# Optimizing a minibinder against molybdopterin converting factor

Target, molybdopterin converting factor (possibly one domain of it): MVKVKLFATLIGFTGKRAMEINGVKTVRELLDKMDELFPGFKKEIEKGFMILVNGRNIEHLQGPETPLKEDDTVSVFPPAGGG

Starting minibinder, 79 residues: QETEYARFARILKENPADSDEYASAFTSAARLAERRGDEELLDRLADLVNNYSESEMFRELAKILIEAARREILERRRQ

Everything said here about structure and binding is a computational prediction; no experimental measurement was used.

## 1. A23M and L61G

The first design carries two substitutions, A23M on helix 2 and L61G on helix 4. It ranks higher than the starting design and becomes the reference. Ala23 touches only the target's Pro78, whereas Met23 reaches Ala8, Phe77 and Pro78. At position 61 the change runs the other way: Leu61 packs against Phe7, Phe77 and Pro78, and Gly61 merely grazes the two phenylalanines. A plausible reading is that the longer nonpolar side chain at 23 makes up for what is lost at 61, but the two changes are not separated.

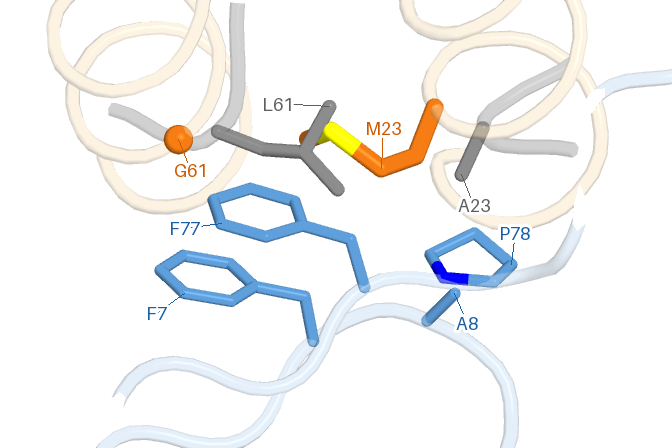
A23M and L61G, with the old side chains in gray, the new ones in orange and the target's Phe7, Ala8, Phe77 and Pro78 in blue. In every panel, a dashed line is a polar contact in that particular model; only those that persist from model to model count as bonds in the text.

## 2. S28W, E34Q, G61Y and I64Y

This design places S28W and E34Q on helix 2, and G61Y and I64Y on helix 4. It falls far behind the reference, which is kept. In the reference, Ser28 hydrogen-bonds to the backbone of the target's Gly81, Glu34 hydrogen-bonds to His60, and Ile64 packs on Phe7 and Phe77, with Gly61 close by. The model gives no trustworthy pose for the variant, so its new contacts cannot be read. Three large aromatic side chains arriving together may be too bulky for this surface, though no single substitution can be blamed.

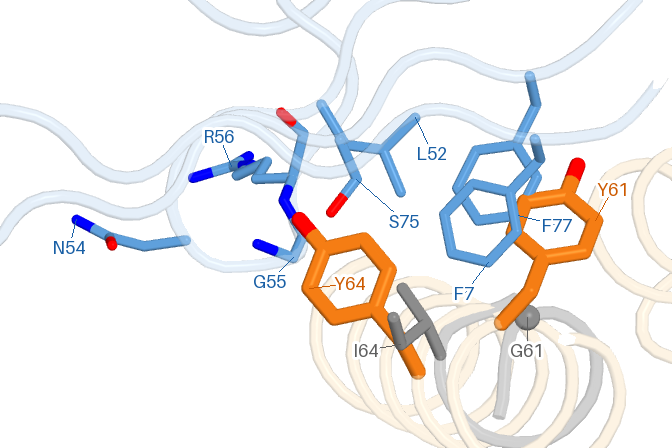
I64Y and G61Y, laid onto the earlier design's pose, near the target's Phe7, Leu52, Asn54, Gly55, Arg56, Ser75 and Phe77.

## 3. R31E and R71K

Here R31E on helix 2 is combined with R71K on helix 4. The pair is predicted to be severely damaging, and the reference stands. Arg31 packs on the target's Met50 and forms a salt bridge with Glu59; Arg71 packs on Arg56 despite the like charge. The variant has no dependable pose. R31E would set a negative charge near the negative Glu59, a likely source of repulsion, whereas R71K keeps its charge. Still, the two were only tested together.

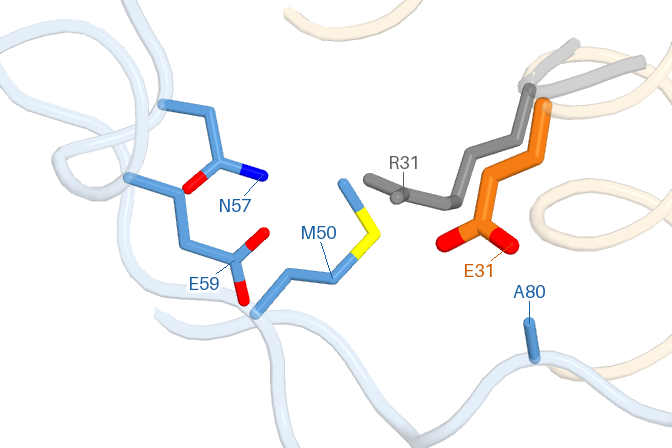
R31E, with the target's Met50, Asn57, Glu59 and Ala80.

## 4. E72R

A single substitution on helix 4, E72R, ranks far lower than the reference, which is retained. Glu72 forms a salt bridge with the target's Arg56 and packs on both Arg56 and His60. No reliable placement is predicted for the variant. The charge argument is simple: an arginine here would face Arg56 with a like charge instead of an opposite one. Because nothing else changes, the predicted loss belongs to this substitution.

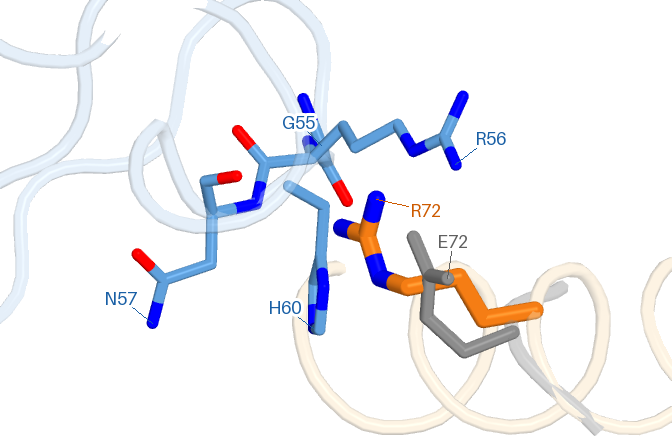
E72R, laid onto the earlier design's pose, near the target's Gly55, Arg56, Asn57 and His60.

## 5. M57E

M57E, also on helix 4, comes out level with the reference, so it is not carried forward. Met57 packs on the target's Phe7, Ile11 and Arg17. Glu57 keeps only the contact with Arg17. Attraction between opposite charges may offset the nonpolar contact that is given up, which would explain why the substitution is predicted to be tolerated without being advantageous.

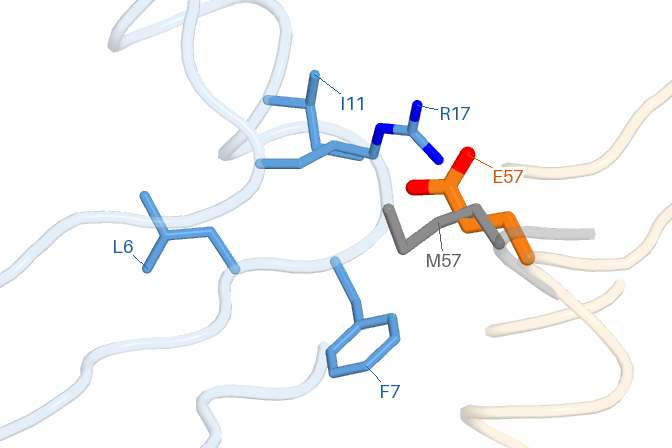
M57E, with the target's Leu6, Phe7, Ile11 and Arg17.

## 6. A17G and E72R

This design joins A17G, in a loop, to E72R on helix 4. It ranks far below the reference, which remains in place. Ala17 has no steady contact with the target, while Glu72 holds its salt bridge with Arg56 and its packing on Arg56 and His60. The variant's pose is too uncertain to interpret. E72R is just as damaging in the prediction on its own, so like charges at Arg56 are a sufficient explanation; what A17G adds remains unknown.

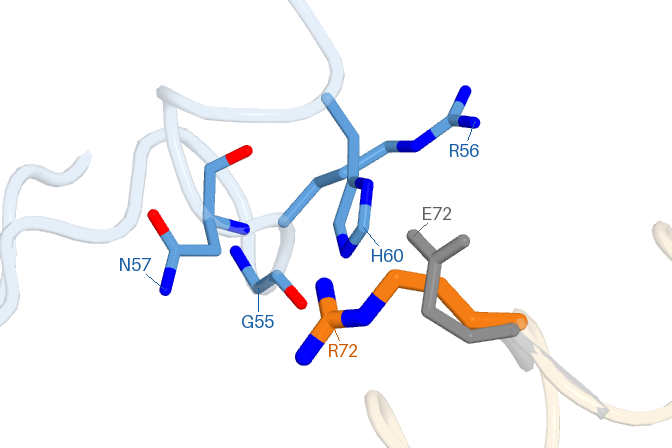
E72R, laid onto the earlier design's pose, near the target's Gly55, Arg56, Asn57 and His60.

## 7. R31K and M57Y

With R31K on helix 2 and M57Y on helix 4, the design ranks about the same as the reference, and neither substitution is adopted. Lys31 reproduces what Arg31 does, packing on the target's Met50 and pairing with Glu59, presumably because the positive charge is conserved. Tyr57 still packs on Phe7, Ile11 and Arg17, and adds hydrogen bonds to the backbone of Leu6 and Ala8. Those extra bonds bring no predicted gain, and the contacts do not say why.

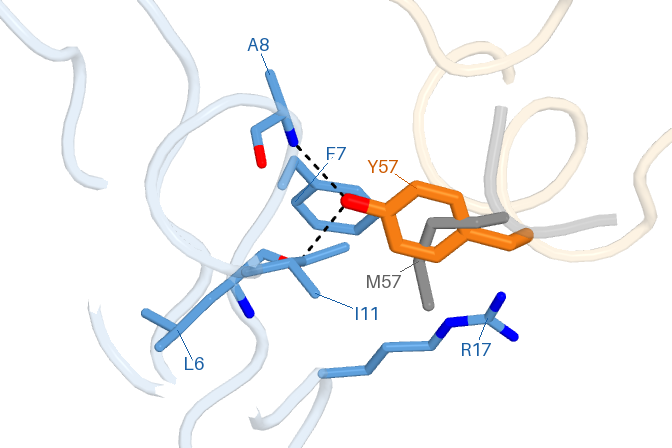
M57Y, with the target's Leu6, Phe7, Ala8, Ile11 and Arg17.

## 8. E34D, E60R, L65V and E72D

Four substitutions arrive together: E34D on helix 2, and E60R, L65V and E72D on helix 4. The design drops far behind the reference, which is kept. In the reference, Glu34 hydrogen-bonds to the target's His60, Glu60 forms a salt bridge with Lys5, Leu65 packs on Phe77, and Glu72 engages Arg56 and His60. None of this can be followed into the variant, whose pose is not credible. E60R is the only one of the four to reverse a charge, placing positive near positive Lys5, but the blame cannot be divided.

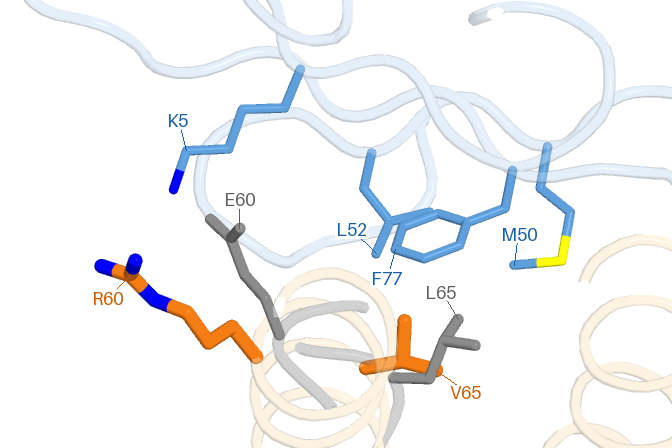
E60R and L65V, laid onto the earlier design's pose, near the target's Lys5, Met50, Leu52 and Phe77.

## 9. E34M and E60R

E34M on helix 2 and E60R on helix 4 are together predicted to be strongly damaging, leaving the reference unchanged. Glu34 supplies a hydrogen bond to the target's His60, which methionine's side chain cannot readily replace. Glu60 supplies the salt bridge with Lys5, which arginine would turn into a meeting of like charges. The second effect seems the weightier one, yet without a usable pose or a separate test of either change, that is only a guess.

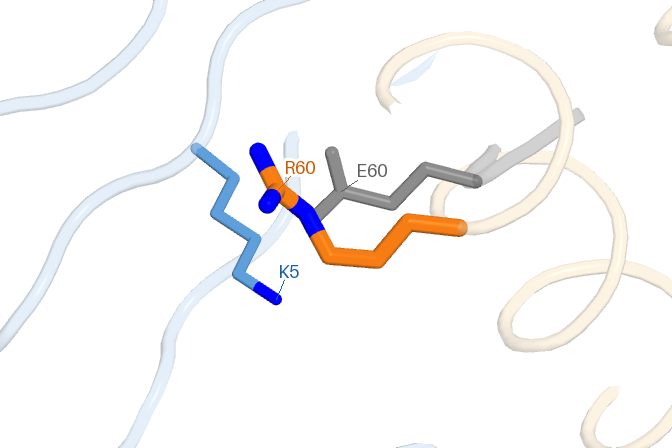
E60R, with the target's Lys5.

## 10. S19D, D20E, A68L and E75M

S19D and D20E sit on helix 2, A68L and E75M on helix 4. The combination ranks far lower, and the reference holds. Asp20 packs on the target's Ala8 and Thr9 and hydrogen-bonds to the backbone of Thr9. Glu75 forms a salt bridge with Arg56, Ala68 only brushes Leu52 and Gly55, and Ser19 makes no lasting contact. The variant has no pose worth reading. E75M removes the charge that pairs with Arg56, one possible cause among four.

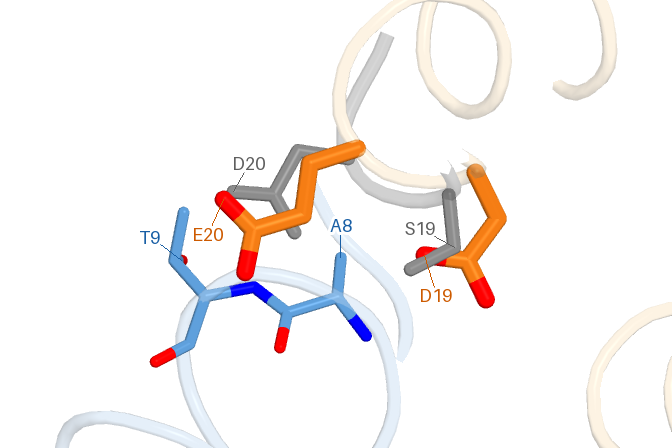
D20E and S19D, laid onto the earlier design's pose, near the target's Ala8 and Thr9.

## 11. Y22N and T27V

Y22N and T27V, both on helix 2, give a design that comes out ahead in the prediction and replaces the reference. Neither Tyr22 nor Asn22 has a steady contact with the target. Thr27 and Val27 both pack on Met50 and Ala80, so the contact list at 27 is unchanged; valine may simply suit these nonpolar neighbors better than the more polar threonine. Elsewhere, Asp20 gains a hydrogen bond to Thr9. The credit is shared, since the two substitutions were not tested apart.

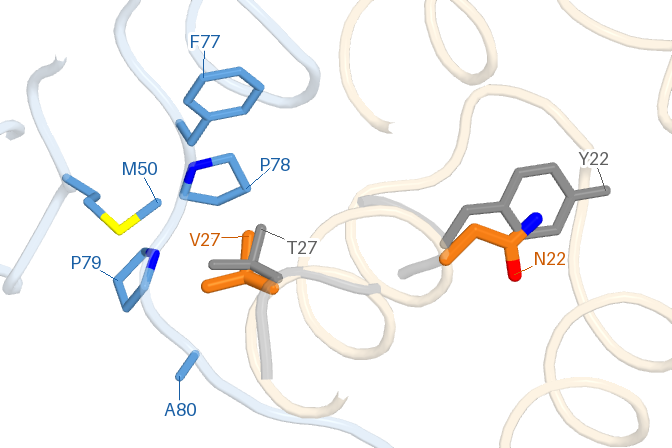
T27V and Y22N, with the target's Met50, Phe77, Pro78, Pro79 and Ala80.

## 12. I64Y and E72W

I64Y and E72W, both on helix 4, put this design far behind the reference, which stays. The pose can be read this time. Tyr64 keeps Ile64's packing on the target's Phe7 and Phe77, and adds packing on and a hydrogen bond to Lys5. Trp72 still packs on His60 but gives up Glu72's salt bridge with Arg56, because it has no charge to offer. Glu75 picks up a salt bridge with Arg56 and Leu65 reaches Met50, while Asp20 loses its hydrogen bond to Thr9. These mixed changes do not account for so large a predicted drop.

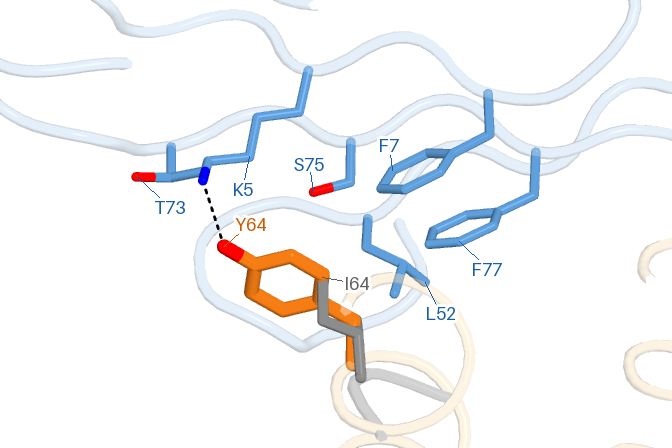
I64Y, with the target's Lys5, Phe7, Leu52, Thr73, Ser75 and Phe77.

## 13. V27F, S28F, M57E and R71E

This design combines V27F and S28F on helix 2 with M57E and R71E on helix 4. It ranks far lower than the reference, which is retained. Val27 packs on the target's Met50 and Ala80, Ser28 hydrogen-bonds to the backbone of Gly81, Met57 packs on Phe7 and Ile11, and Arg71 packs on Arg56. The variant cannot be placed with confidence. M57E alone made no difference in an earlier background, so the trouble more likely lies in the other three, perhaps in the bulk of two adjacent phenylalanines.

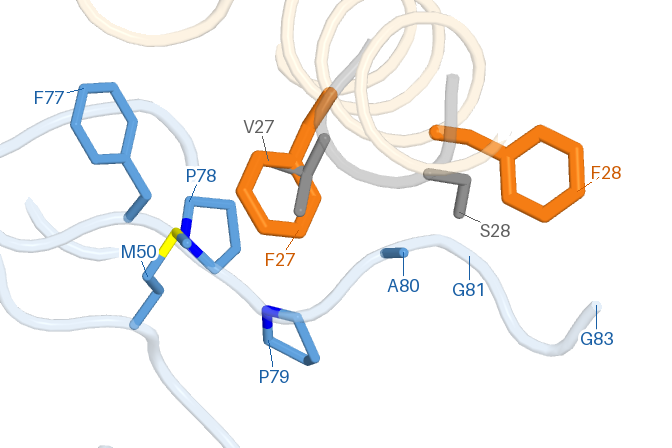
V27F and S28F, with the target's Met50, Phe77, Pro78, Pro79, Ala80, Gly81 and Gly83.

## 14. E4P

The single substitution E4P, on helix 1, ranks higher than the reference and takes its place. Neither Glu4 nor Pro4 has a steady contact with the target, so the predicted benefit does not come from a new contact at this position. The one listed change elsewhere is a loss: Glu60 no longer forms a salt bridge with the target's Arg17. The contacts therefore leave the improvement unexplained.

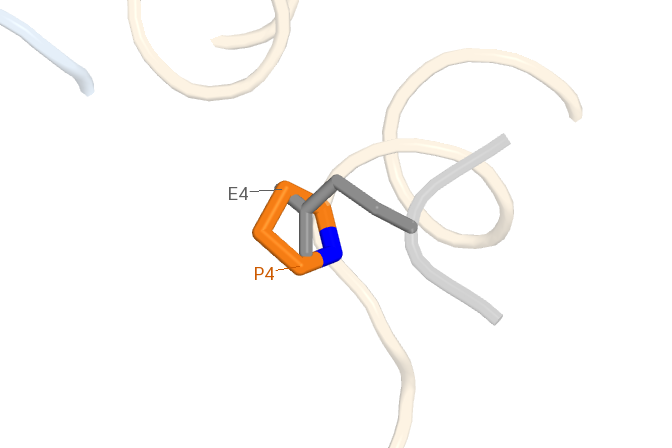
E4P, with the old binder laid onto the new pose; no target residue is close enough to be drawn.

## 15. M23A and V27L

On helix 2, M23A and V27L together are predicted to be highly damaging, and the reference is kept. Met23 packs on the target's Ala8, Phe77 and Pro78, and Val27 on Ala80. The variant offers no pose firm enough to compare. Alanine at 23 is too short to match methionine's nonpolar contact, which probably contributes, but V27L changes the neighboring part of the same surface and its share is unknown.

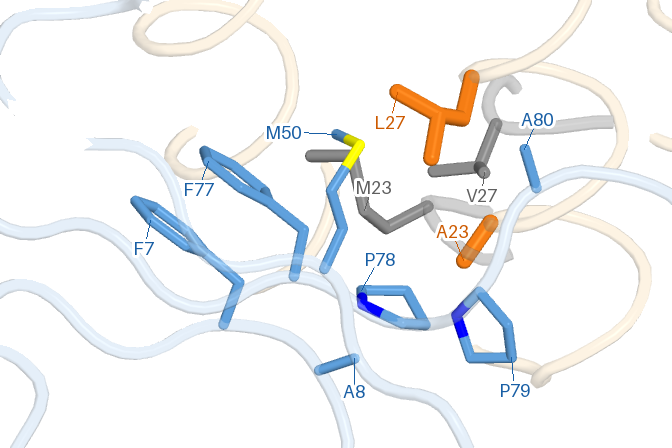
V27L and M23A, with the target's Phe7, Ala8, Met50, Phe77, Pro78, Pro79 and Ala80.

## 16. R31H and E72M

R31H on helix 2 and E72M on helix 4 place this design behind the reference, plainly but not drastically. The reference remains. His31 has no steady contact, so both the packing on the target's Met50 and the salt bridge with Glu59 disappear. Met72 still packs on His60 but cannot pair with Arg56. Glu75 forms a salt bridge with Arg56 instead, and Val27 now packs on Met50. Losing two charge pairs probably outweighs these gains, with the division between the two substitutions unresolved.

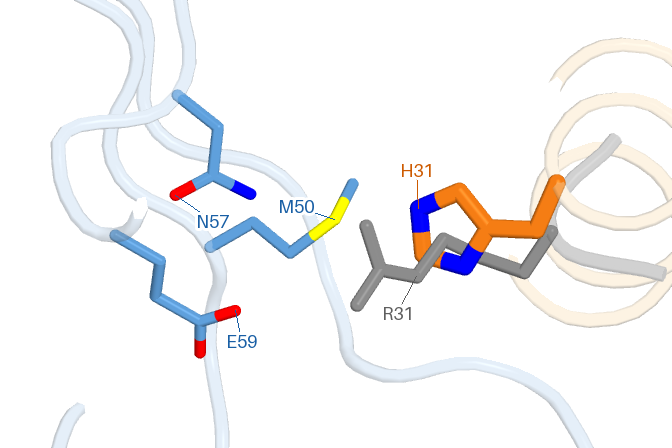
R31H, with the target's Met50, Asn57 and Glu59.

## 17. R31I, A68N, E72M and E75G

R31I on helix 2 joins A68N, E72M and E75G on helix 4, and the design comes out far behind. The reference does not change. Ile31 just grazes the target's Ala80, having lost Met50 and the salt bridge with Glu59. Met72 keeps His60 but not the salt bridge with Arg56. Asn68 packs on Leu52, Gly75 loses even Glu75's light touch on Arg56, and Met23 gains Phe7. The likeliest common thread is the removal of charged partners for Glu59 and Arg56, although four simultaneous changes prevent a firm assignment.

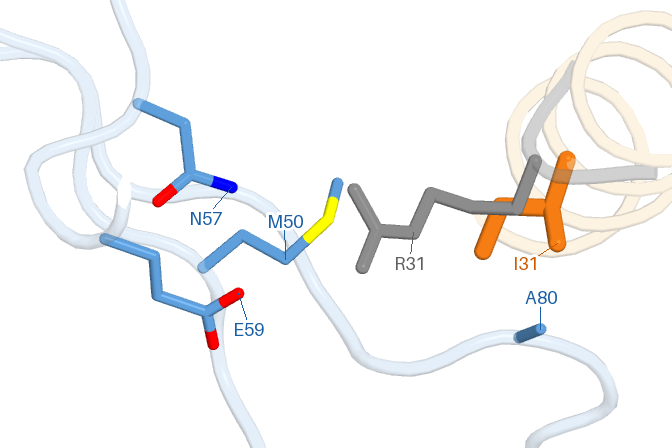
R31I, with the target's Met50, Asn57, Glu59 and Ala80.

## 18. S28K, L65Y, A68S and E75I

S28K on helix 2 is combined with L65Y, A68S and E75I on helix 4. This design ranks higher and becomes the reference. Lys28 packs on the target's Ala80 but gives up Ser28's hydrogen bond to the backbone of Gly81; a backbone-to-backbone hydrogen bond between Ser24 and Gly81 is lost too. Tyr65 packs on Met50 as well as Phe77, where Leu65 had only Phe77. Ser68 packs on Gly55 and hydrogen-bonds to its backbone, which Ala68 could not do through its side chain. Residue 75 grazes Arg56 before and after. Met23 also gains Phe7, and Val27 gains Met50 and Pro78. The added nonpolar and polar contacts may jointly explain the predicted gain, but no single substitution earns it.

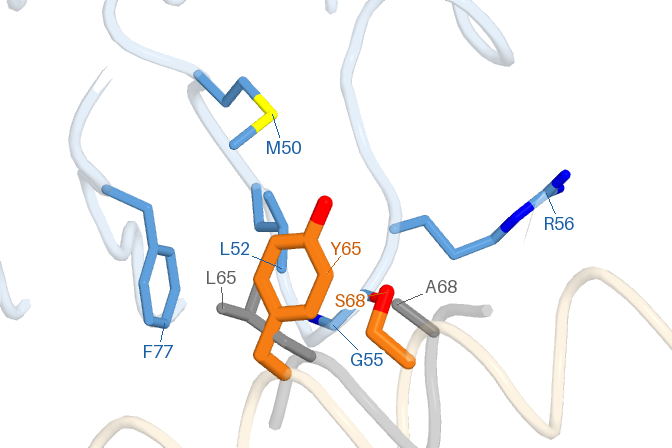
L65Y and A68S, with the target's Met50, Leu52, Gly55, Arg56 and Phe77.

## 19. M57L and S68L

M57L and S68L, both on helix 4, send the design far down the ranking, and the reference is kept. Met57 packs on the target's Ile11 and Arg17; Ser68 packs on Gly55 and hydrogen-bonds to its backbone. The variant's pose is not reliable. Leucine at 68 has no polar group to make that hydrogen bond, a reasonable partial cause, though M57L was not tested without it.

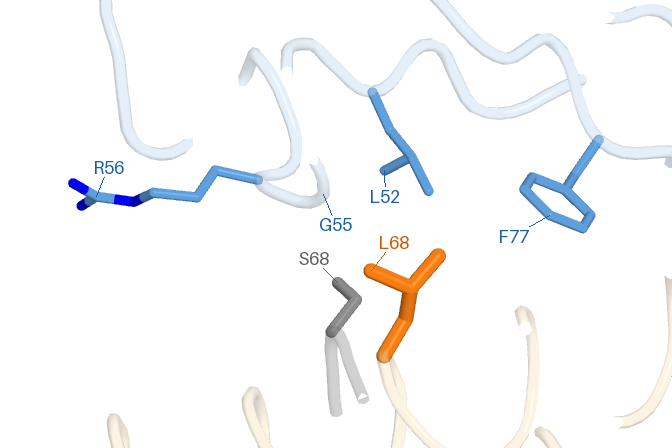
S68L, with the target's Leu52, Gly55, Arg56 and Phe77.

## The best design

The reference from design 18 is the overall best, and it is predicted to rank far above the starting minibinder. It carries E4P, Y22N, A23M, T27V, S28K, L61G, L65Y, A68S and E75I.

Final minibinder: QETPYARFARILKENPADSDENMSAFVKAARLAERRGDEELLDRLADLVNNYSESEMFREGAKIYIESARREILIRRRQ

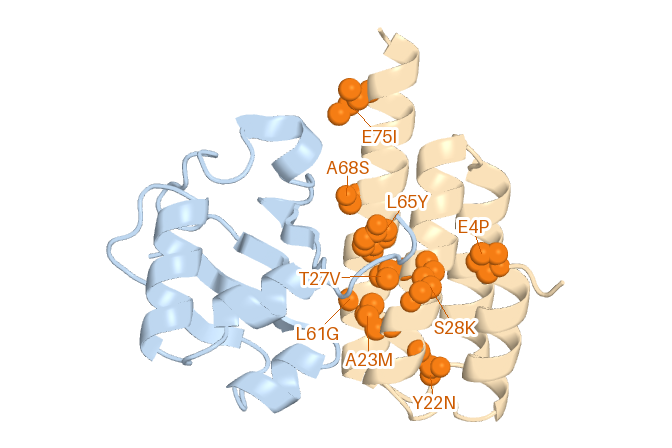
The whole final complex, with the target in pale blue, the binder in pale orange and the side chains that differ from the start as orange spheres.

## What this target wants from a binder

The predictions favor two binder helices, 2 and 4, that cover a nonpolar patch on the target and match the charges around it. The patch is formed by Phe7, Met50, Phe77, Pro78 and Ala80. On helix 2, position 23 favors a long, flexible nonpolar side chain such as methionine, and position 27 a compact one such as valine. Phenylalanine and leucine at 27 appear only in poor combinations. On helix 4, Ile64 and Tyr65 serve the same patch, and both designs with tyrosine at 64 rank far lower, always alongside other changes.

The charges call for more care. Position 72 should stay glutamate, facing Arg56: arginine is damaging by itself in the prediction, and every design with another residue there also ranks lower. Position 31 should stay positive, facing Glu59; lysine is tolerated alongside M57Y, while glutamate, histidine and isoleucine all occur in designs that fall behind. Glutamate at 60 suits Lys5, and both designs with arginine there do badly, each with position 34 also altered.

Position 68, near Gly55, seems to favor a small polar residue: serine is part of the best design, whereas leucine occurs in two that fail badly in the prediction. Position 57 is more forgiving, since glutamate alone leaves the ranking unchanged.

What to avoid, then, is like charge against Arg56, Glu59 or Lys5, and probably several bulky aromatics added at once. Two cautions remain. Most of these lessons come from substitutions made together, so they are leanings rather than rules. And E4P shows that a position with no steady contact with the target can still shift the prediction, for reasons the interface does not reveal.